Client: The target is a guanylate kinase from Epsilonproteobacteria: MHNDFNLLILSGPSGAGKSTLTKYLQEKIPKTHFSLSTTTRKPREGEVDGLHYNFVSEEEFKQGIEKGQFLEWAIVHNHYYGTSKIPVEKALKEGKIVIFDIDVQGHEILKKHYPNACSVFISTKNQEILKERLLLRGTDSKETIEKRLINAYKEMQCLESFDYLIINEDLEKSKEIILSIAKTLVHRLKAFNFEKICKAWKNETL

My starting antibody Fv is: VH: EVQLVESGGGLVQPGGSLRLSCAASGFTVRLYIMHWVRQAPGKGLEWVASILDFLGVAYYADSVKGRFTISADTSKNTAYLQMNSLRAEDTAVYYCAREKRYYLDYWGQGTLVTVSS VL: DIQMTQSPSSLSASVGDRVTITCRASQRVDGNLYLAWYQQKPGKAPKLLIYSAIFPASGVPSRFSGSRSGTDFTLTISSLQPEDFATYYCQQDSIDNPPTFGQGTKVEIK

A model of the two together, with the target as the first chain:
Amino acid sequence: MHNDFNLLILSGPSGAGKSTLTKYLQEKIPKTHFSLSTTTRKPREGEVDGLHYNFVSEEEFKQGIEKGQFLEWAIVHNHYYGTSKIPVEKALKEGKIVIFDIDVQGHEILKKHYPNACSVFISTKNQEILKERLLLRGTDSKETIEKRLINAYKEMQCLESFDYLIINEDLEKSKEIILSIAKTLVHRLKAFNFEKICKAWKNETL
Amino acid sequence: EVQLVESGGGLVQPGGSLRLSCAASGFTVRLYIMHWVRQAPGKGLEWVASILDFLGVAYYADSVKGRFTISADTSKNTAYLQMNSLRAEDTAVYYCAREKRYYLDYWGQGTLVTVSS
Amino acid sequence: DIQMTQSPSSLSASVGDRVTITCRASQRVDGNLYLAWYQQKPGKAPKLLIYSAIFPASGVPSRFSGSRSGTDFTLTISSLQPEDFATYYCQQDSIDNPPTFGQGTKVEIK
Repeated sequence: MHNDFNLLILSGPSGAGKSTLTKYLQEKIPKTHFSLSTTTRKPREGEVDGLHYNFVSEEEFKQGIEKGQFLEWAIVHNHYYGTSKIPVEKALKEGKIVIFDIDVQGHEILKKHYPNACSVFISTKNQEILKERLLLRGTDSKETIEKRLINAYKEMQCLESFDYLIINEDLEKSKEIILSIAKTLVHRLKAFNFEKICKAWKNETL
Repeated sequence: EVQLVESGGGLVQPGGSLRLSCAASGFTVRLYIMHWVRQAPGKGLEWVASILDFLGVAYYADSVKGRFTISADTSKNTAYLQMNSLRAEDTAVYYCAREKRYYLDYWGQGTLVTVSS
Repeated sequence: DIQMTQSPSSLSASVGDRVTITCRASQRVDGNLYLAWYQQKPGKAPKLLIYSAIFPASGVPSRFSGSRSGTDFTLTISSLQPEDFATYYCQQDSIDNPPTFGQGTKVEIK
């Protein structure tokens, strides 16, 4: 039994606070599953296989692609990253809220596969002041500044495909917002069976 | 209802100048990256110049830097390409196109520029 | 700089055939490489067909699909129709502006 209303997708730049908000959700919501990414990158000091990532070889990853084992995958800094299908489907069958931390391309792919998933872009204050920095006349060459401005605007246009934006200036406010989003995932009307609701309202055995 | 209409093409001698216009409707030119892309007869597509008027930023292909200027007029909802010091290799159909999130979702019909003696 | 190489340069096919066009980036590109496919009929402007390597644009028939494997991108037409005879271009766009186009693949009737 799948309930893609239980899917919460977080995206945003490194340092935006996604891991802190994810940990907070896991502490406050009884049944959560964090979807652990699979990568061909070698572990960094202090990283543990099965805890931080599923670390695999490039050959193993490519075989997984051919066998349809990934919901989404991308190349990031010359390494593969992907989301394994089976753990996600198992967590959904167990009625857990499944939390993803993925990039904007993975977000688009996942939303196609799970159209009722809820997506949140977590922005830093640096990205919020993006407009001010994009309008700044810095000491860099005109070409360098212009390239930076265009690239930043293209990234901002990707926000358009998300359900929510959290500008993480005040961590405690951001925690309140993300918890509210997570608690409401399964209360969207399409998550309910109309016939079952009507029968229960009439006080009949379902 | 998004439409882009180019105009201003024609025959010009080498060293001459032309100004192309791209009149837009159905969206605000200032808020999108606008591109000029050209296609020489029987050849592929070549990017020429881009502008994001909202941020005051424009950039150019190396082949046209210093000769071409892209601009926009918010009051007319129109992008322009000022082409100076034209060369025979600039002969092409010139398209304007709108970019939304890394792809060019709408294109004009094109306007032909012929640079010939 | 990222160069996009298309193959084949041209092909001949019959109505109903499965057609595959490949576009290769000159090197691996981090994360945000957004590849698009365009269809261009003679005398007409290019039309966006596929965005973000895999998603069909609005109004594009389901016979068109895109896929990616590493630096290789593929446009597939599952059952070629008479209106599909055209030239197809890939275009990369990434954080590193400007966009670059493949040289094109002409699909002709056999």

Where do they meet?

Consultant: VH covers a helical stretch of the target from Glu146 to Glu160. VL mainly meets Trp73 to Asn78 and the helix bearing Gln105, Glu108 and Ile109. Numbering runs sequentially along each chain, and residues without a VH or VL label are the target's. All structures and binding outcomes here come from computation, not measurement.

Client: Is it harmful or helpful to combine VH tyrosine 102 to leucine with VL aspartate 30 to tyrosine, phenylalanine 55 to threonine and aspartate 96 to phenylalanine?

Consultant: Very harmful, the predictions say. In the reference, our best design so far, VH Tyr102 rests against Lys154 and Cys158, VL Asp30 hydrogen-bonds to the backbone of His77 and Asn78, and VL Phe55 covers Glu108, Ile109 and Lys112. VL Asp96 is peripheral. The candidate cannot be placed reliably, and no single replacement can be blamed.

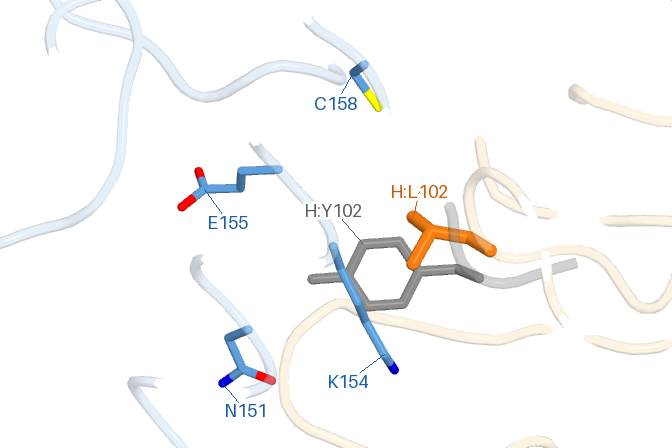
VH tyrosine 102 to leucine near Lys154 and Cys158, with the old side chain gray, the new one orange and target residues blue. These views use one predicted model apiece and draw its polar contacts as dashes; the text follows the consensus of the predictions, so the two can differ.

Client: VH arginine 101 to tyrosine: good idea or bad?

Consultant: Neither, really; predicted binding holds steady. Arginine's salt bridge to Glu108 goes, while the tyrosine lies against Val104 and Cys158 and hydrogen-bonds to the Gln105 backbone. These contacts may make up for the lost charge pair.

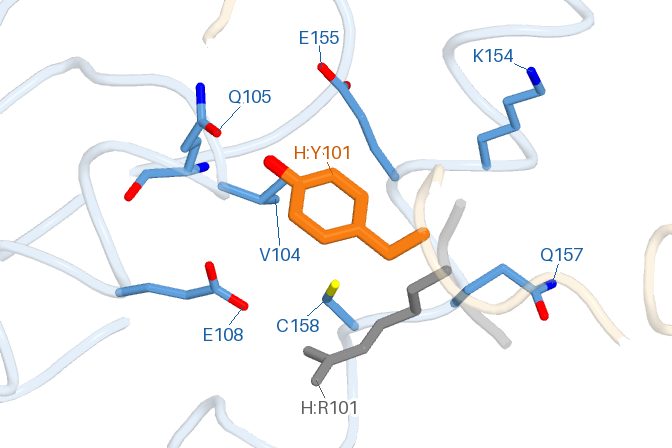
VH arginine 101 to tyrosine, with Val104, Gln105, Glu108 and Cys158.

Client: Say we engineer in VL asparagine 32 to glutamine. Gain, loss or no real change?

Consultant: No real change is predicted. The longer amide reaches Asp103 for a hydrogen bond, but VH Tyr102 loses contact with Cys158, perhaps cancelling any benefit.

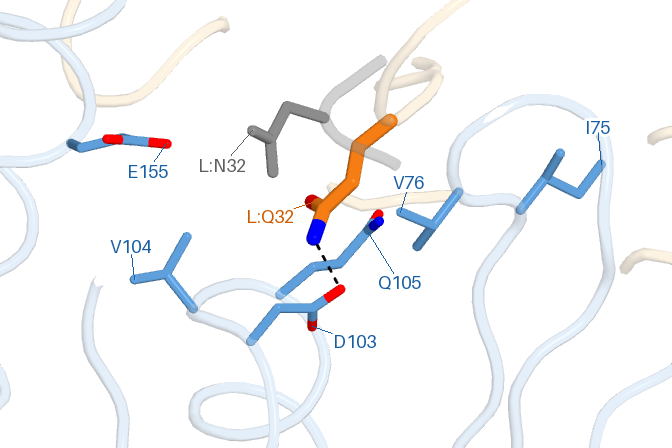
VL asparagine 32 to glutamine, with Asp103, Val104 and Gln105.

Client: Does VH lysine 100 to glutamine enhance affinity over the reference?

Consultant: No, predicted affinity is diminished. The lysine in CDR-H3 forms a salt bridge with Glu160, which neutral glutamine cannot reproduce. That probably explains the drop, though the new arrangement is uncertain.

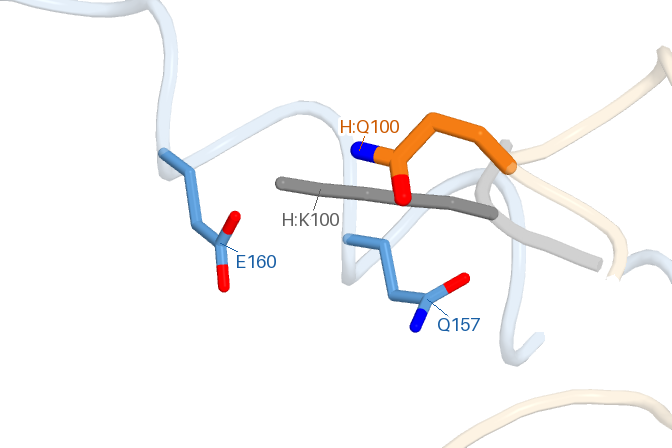
VH lysine 100 to glutamine, with Gln157 and Glu160.

Client: With VH glutamate 99 to arginine, does it hold on as well?

Consultant: No, it is expected to hold on far less well. The glutamate pairs with Lys154, and arginine would put a bulky positive group beside that positive lysine. Repulsion is plausible, but there is no dependable model of the complex to confirm it.

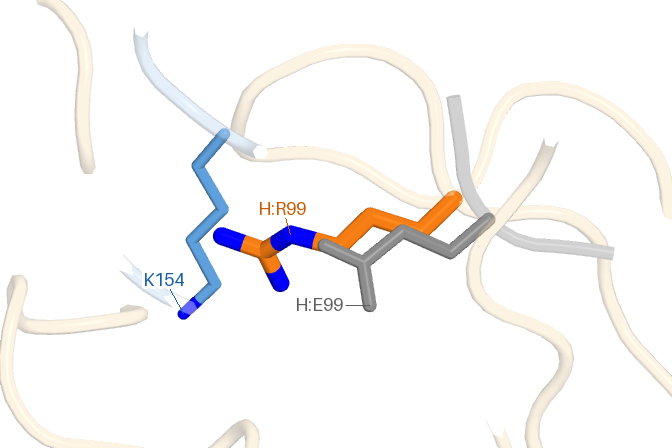
VH glutamate 99 to arginine, with Lys154.

Client: Is VL tyrosine 34 to arginine harmful or helpful?

Consultant: Helpful, by prediction, so this becomes the reference. The tyrosine sits against Gln105, which the arginine only grazes. Its CDR-L1 neighbours gain, however: VL Asn32 settles against Ile75, and VL Leu33 against Gln105 and Ile109. Removing the ring may let the loop fit more closely.

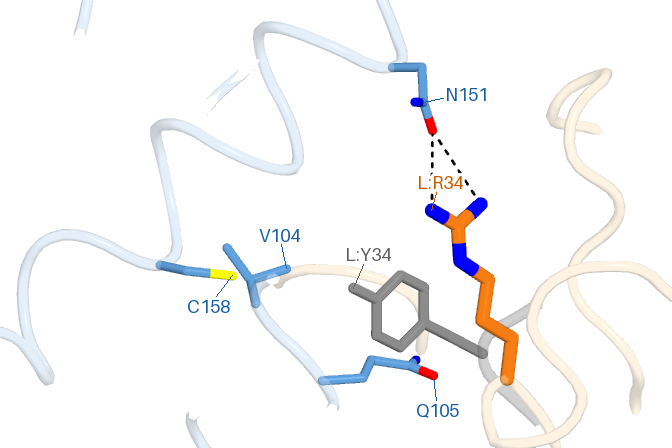
VL tyrosine 34 to arginine, with Val104, Gln105 and Asn151.

Client: Good idea or bad to combine, in VH, leucine 55 to phenylalanine, glutamate 99 to glutamine, arginine 101 to lysine and tyrosine 102 to phenylalanine?

Consultant: Good idea; predicted affinity rises, and all four join VL Arg34 in the reference. VH Phe55 keeps leucine's contacts with Leu149 and Tyr153. VH Gln99 gives up the Lys154 salt bridge, and VH Lys101 gives up the one to Glu108 while gaining contact with Gln157. VH Phe102, lacking the hydroxyl, extends its contacts from Lys154 to Val104, Glu155 and Cys158. Better nonpolar packing may outweigh the lost charge pairs, but the credit belongs to the set.

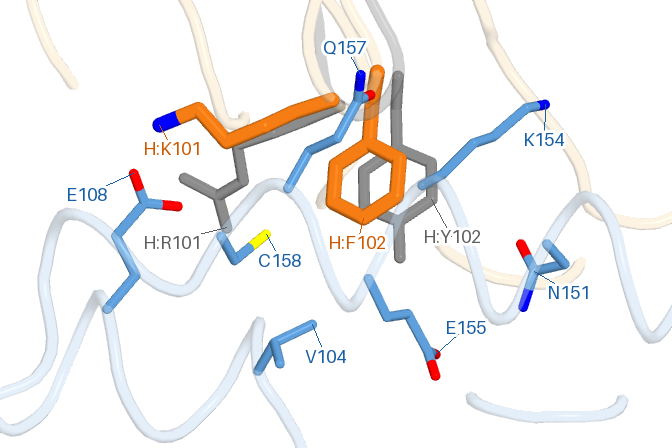
VH tyrosine 102 to phenylalanine and arginine 101 to lysine, with Val104, Lys154, Gln157 and Cys158.

Client: Say we add VH alanine 58 to threonine. Gain or loss?

Consultant: No real change in computed binding. Neither side chain at this CDR-H2 position makes lasting contact with the target.

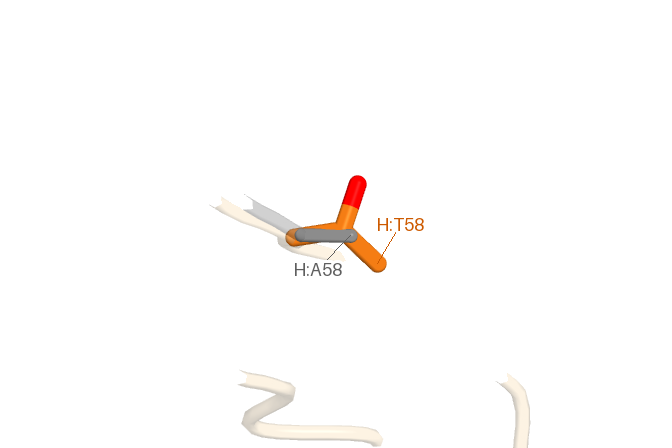
VH alanine 58 to threonine, with no target residue near enough to show.

Client: Does VH phenylalanine 54 to methionine enhance affinity?

Consultant: No, it is predicted to be comparable. Methionine leans on Tyr153 as the ring does, suggesting that a flexible hydrophobic chain serves equally well.

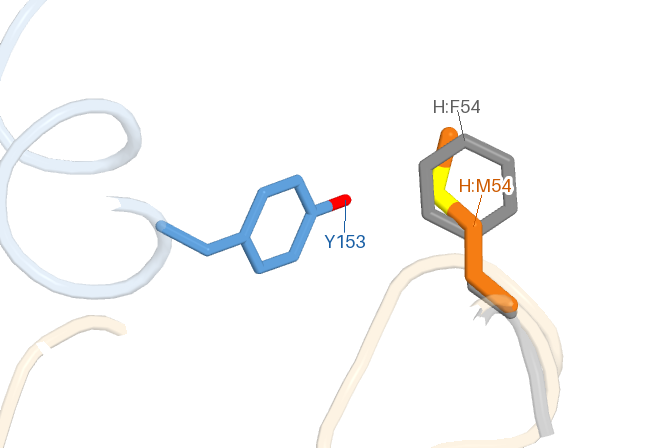
VH phenylalanine 54 to methionine, with Tyr153.

Client: Does it still hold on with VL isoleucine 54 to methionine?

Consultant: Yes, just as well in the model. Both side chains only brush Ile109 from CDR-L2, so little seems to be at stake.

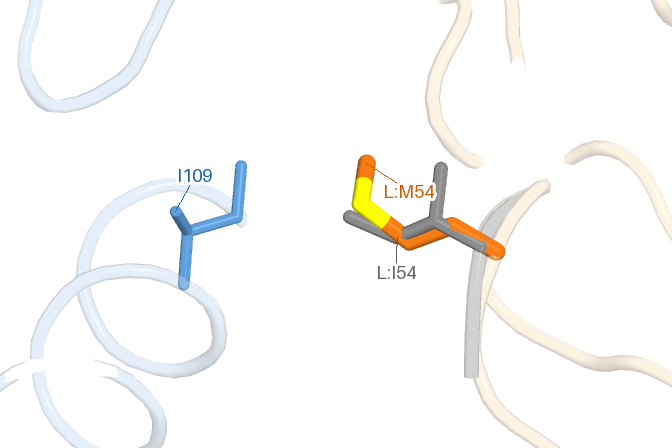
VL isoleucine 54 to methionine, with Ile109.

Client: Harmful or helpful: VH phenylalanine 55 to glutamate and lysine 101 to isoleucine, with VL asparagine 32 to tyrosine and phenylalanine 55 to arginine?

Consultant: Predicted to be very harmful. VH Glu55 abandons Leu149 and Tyr153 for a hydrogen bond to Gln127. VL Arg55 forms a salt bridge with Glu108 but leaves Ile109 and Lys112, and VL Tyr32 loses asparagine's hold on Ile75. VH Ile101 keeps lysine's contacts. Stripping hydrophobic cover from both helices is a likely cause, though the effects cannot be separated.

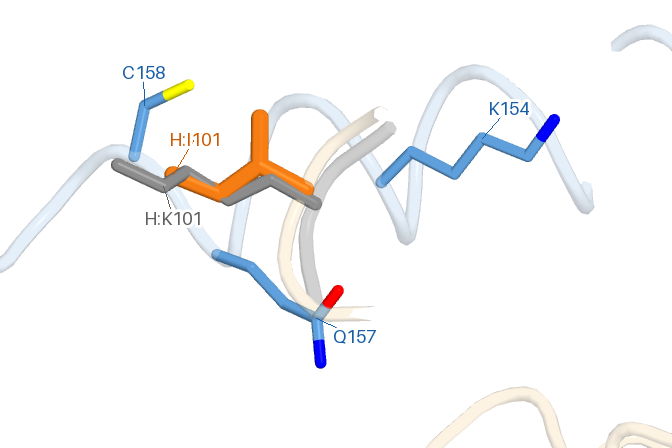
VH lysine 101 to isoleucine, with Gln157 and Cys158.

Client: VL glycine 31 to glutamate: good idea or bad?

Consultant: Neither; modelled binding holds steady. The hydrogen bond to Ile75 joins backbone to backbone and survives. The new charge sits near the similarly negative Asp103, and VL Asp30 loses a bond to His77, without evident cost.

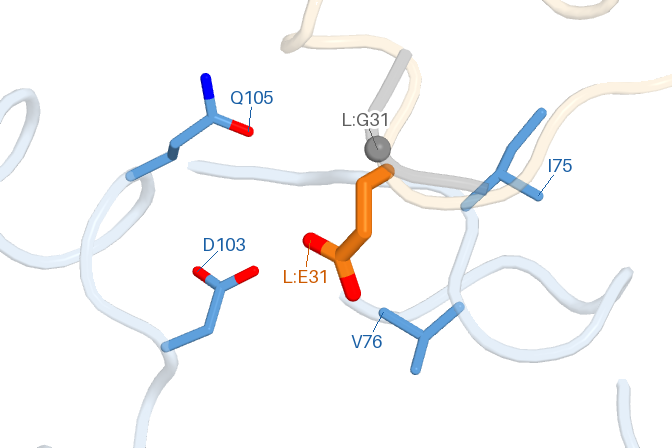
VL glycine 31 to glutamate, with Ile75 and Asp103.

Client: Say we engineer VH leucine 31 to threonine, leucine 52 to tyrosine, lysine 100 to serine and phenylalanine 102 to leucine. Gain or loss?

Consultant: A large predicted loss, with no trustworthy placement on the target. In the reference, VH Leu31 bonds to Tyr153 through its backbone, and VH Leu52 nestles against Ile150 and Tyr153. The candidate also removes the Glu160 charge partner and the ring beside Cys158. The earlier result at VH 100 makes that lysine a suspect, but the others may contribute.

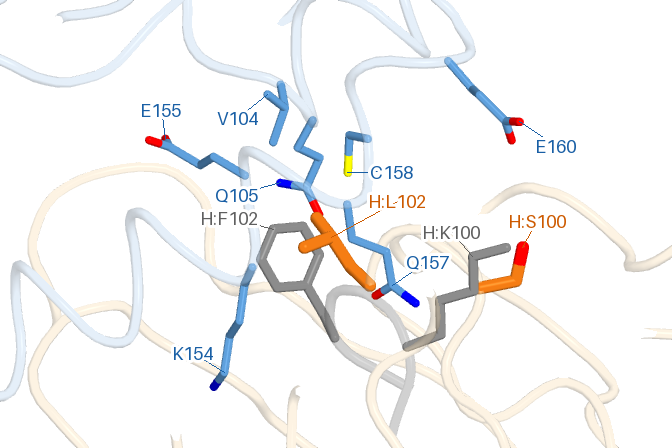
VH phenylalanine 102 to leucine and lysine 100 to serine, with Val104, Lys154, Cys158 and Glu160.

Client: Does VH phenylalanine 54 to leucine enhance affinity?

Consultant: No, expected affinity is comparable. Like methionine, leucine keeps the Tyr153 contact, so an aromatic ring appears unnecessary here.

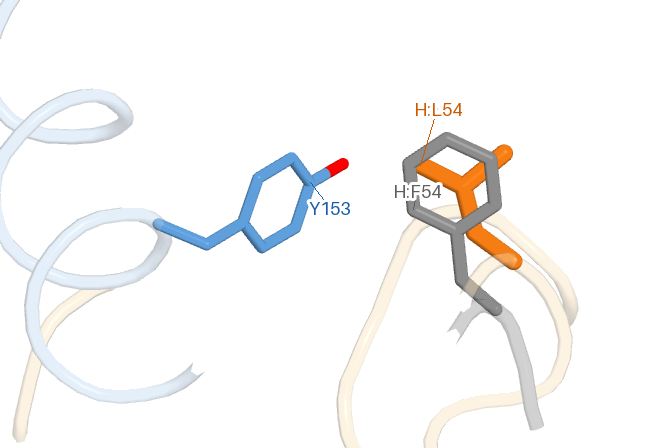
VH phenylalanine 54 to leucine, with Tyr153.

Client: With VL aspartate 93 to glutamate, does it hold on as well?

Consultant: Yes, and even better by prediction, making this the reference. The CDR-L3 salt bridge to Lys154 remains, and the extra methylene probably helps the side chain lie along that lysine. VH Phe55 gains contact with Ile150 and VL Ile95 with Lys147, although CDR-L1 loses some hydrogen bonds.

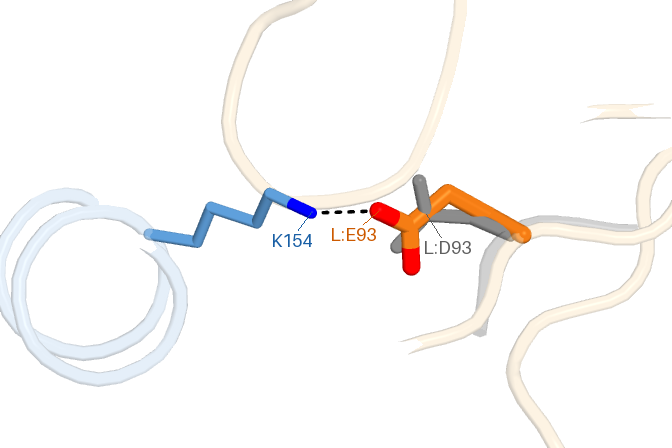
VL aspartate 93 to glutamate, with Lys154.

Client: Which design comes out best overall?

Consultant: That one, carrying VH Phe55, Gln99, Lys101 and Phe102 with VL Arg34 and Glu93. It is predicted to bind far better than the start, with a confidently modelled interface. Its sequence is: VH: EVQLVESGGGLVQPGGSLRLSCAASGFTVRLYIMHWVRQAPGKGLEWVASILDFFGVAYYADSVKGRFTISADTSKNTAYLQMNSLRAEDTAVYYCARQKKFYLDYWGQGTLVTVSS VL: DIQMTQSPSSLSASVGDRVTITCRASQRVDGNLRLAWYQQKPGKAPKLLIYSAIFPASGVPSRFSGSRSGTDFTLTISSLQPEDFATYYCQQESIDNPPTFGQGTKVEIK

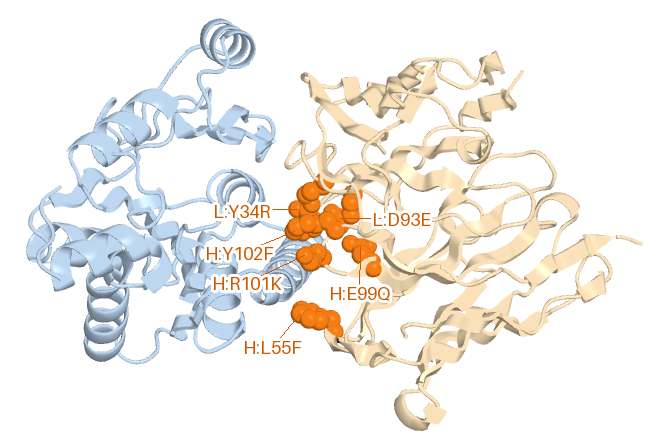
The final complex, with the target pale blue, the binder pale orange and side chains that differ from the start as orange spheres.

Client: What does this target want from a binder?

Consultant: The predictions favor hydrophobic cover on both helices: VH Leu52 and Phe55 around Leu149, Ile150 and Tyr153, VH Phe102 between Val104 and Cys158, and VL Leu33 and Phe55 over Ile109. The evidence for those rings comes from combined replacements only. They also favor a positive residue at VH 100 facing Glu160, glutamate at VL 93 facing Lys154, and arginine over tyrosine at VL 34, with CDR-L1 hydrogen-bonding to the backbone from Ile75 to Asn78.

VH 54 accepts several hydrophobic side chains, and VH 101 need not pair with Glu108. The predictions argue against arginine at VH 99, against neutralising VH 100 and, less certainly, against putting leucine at VH 102 or trading the rings at VH 55 and VL 55 for charges.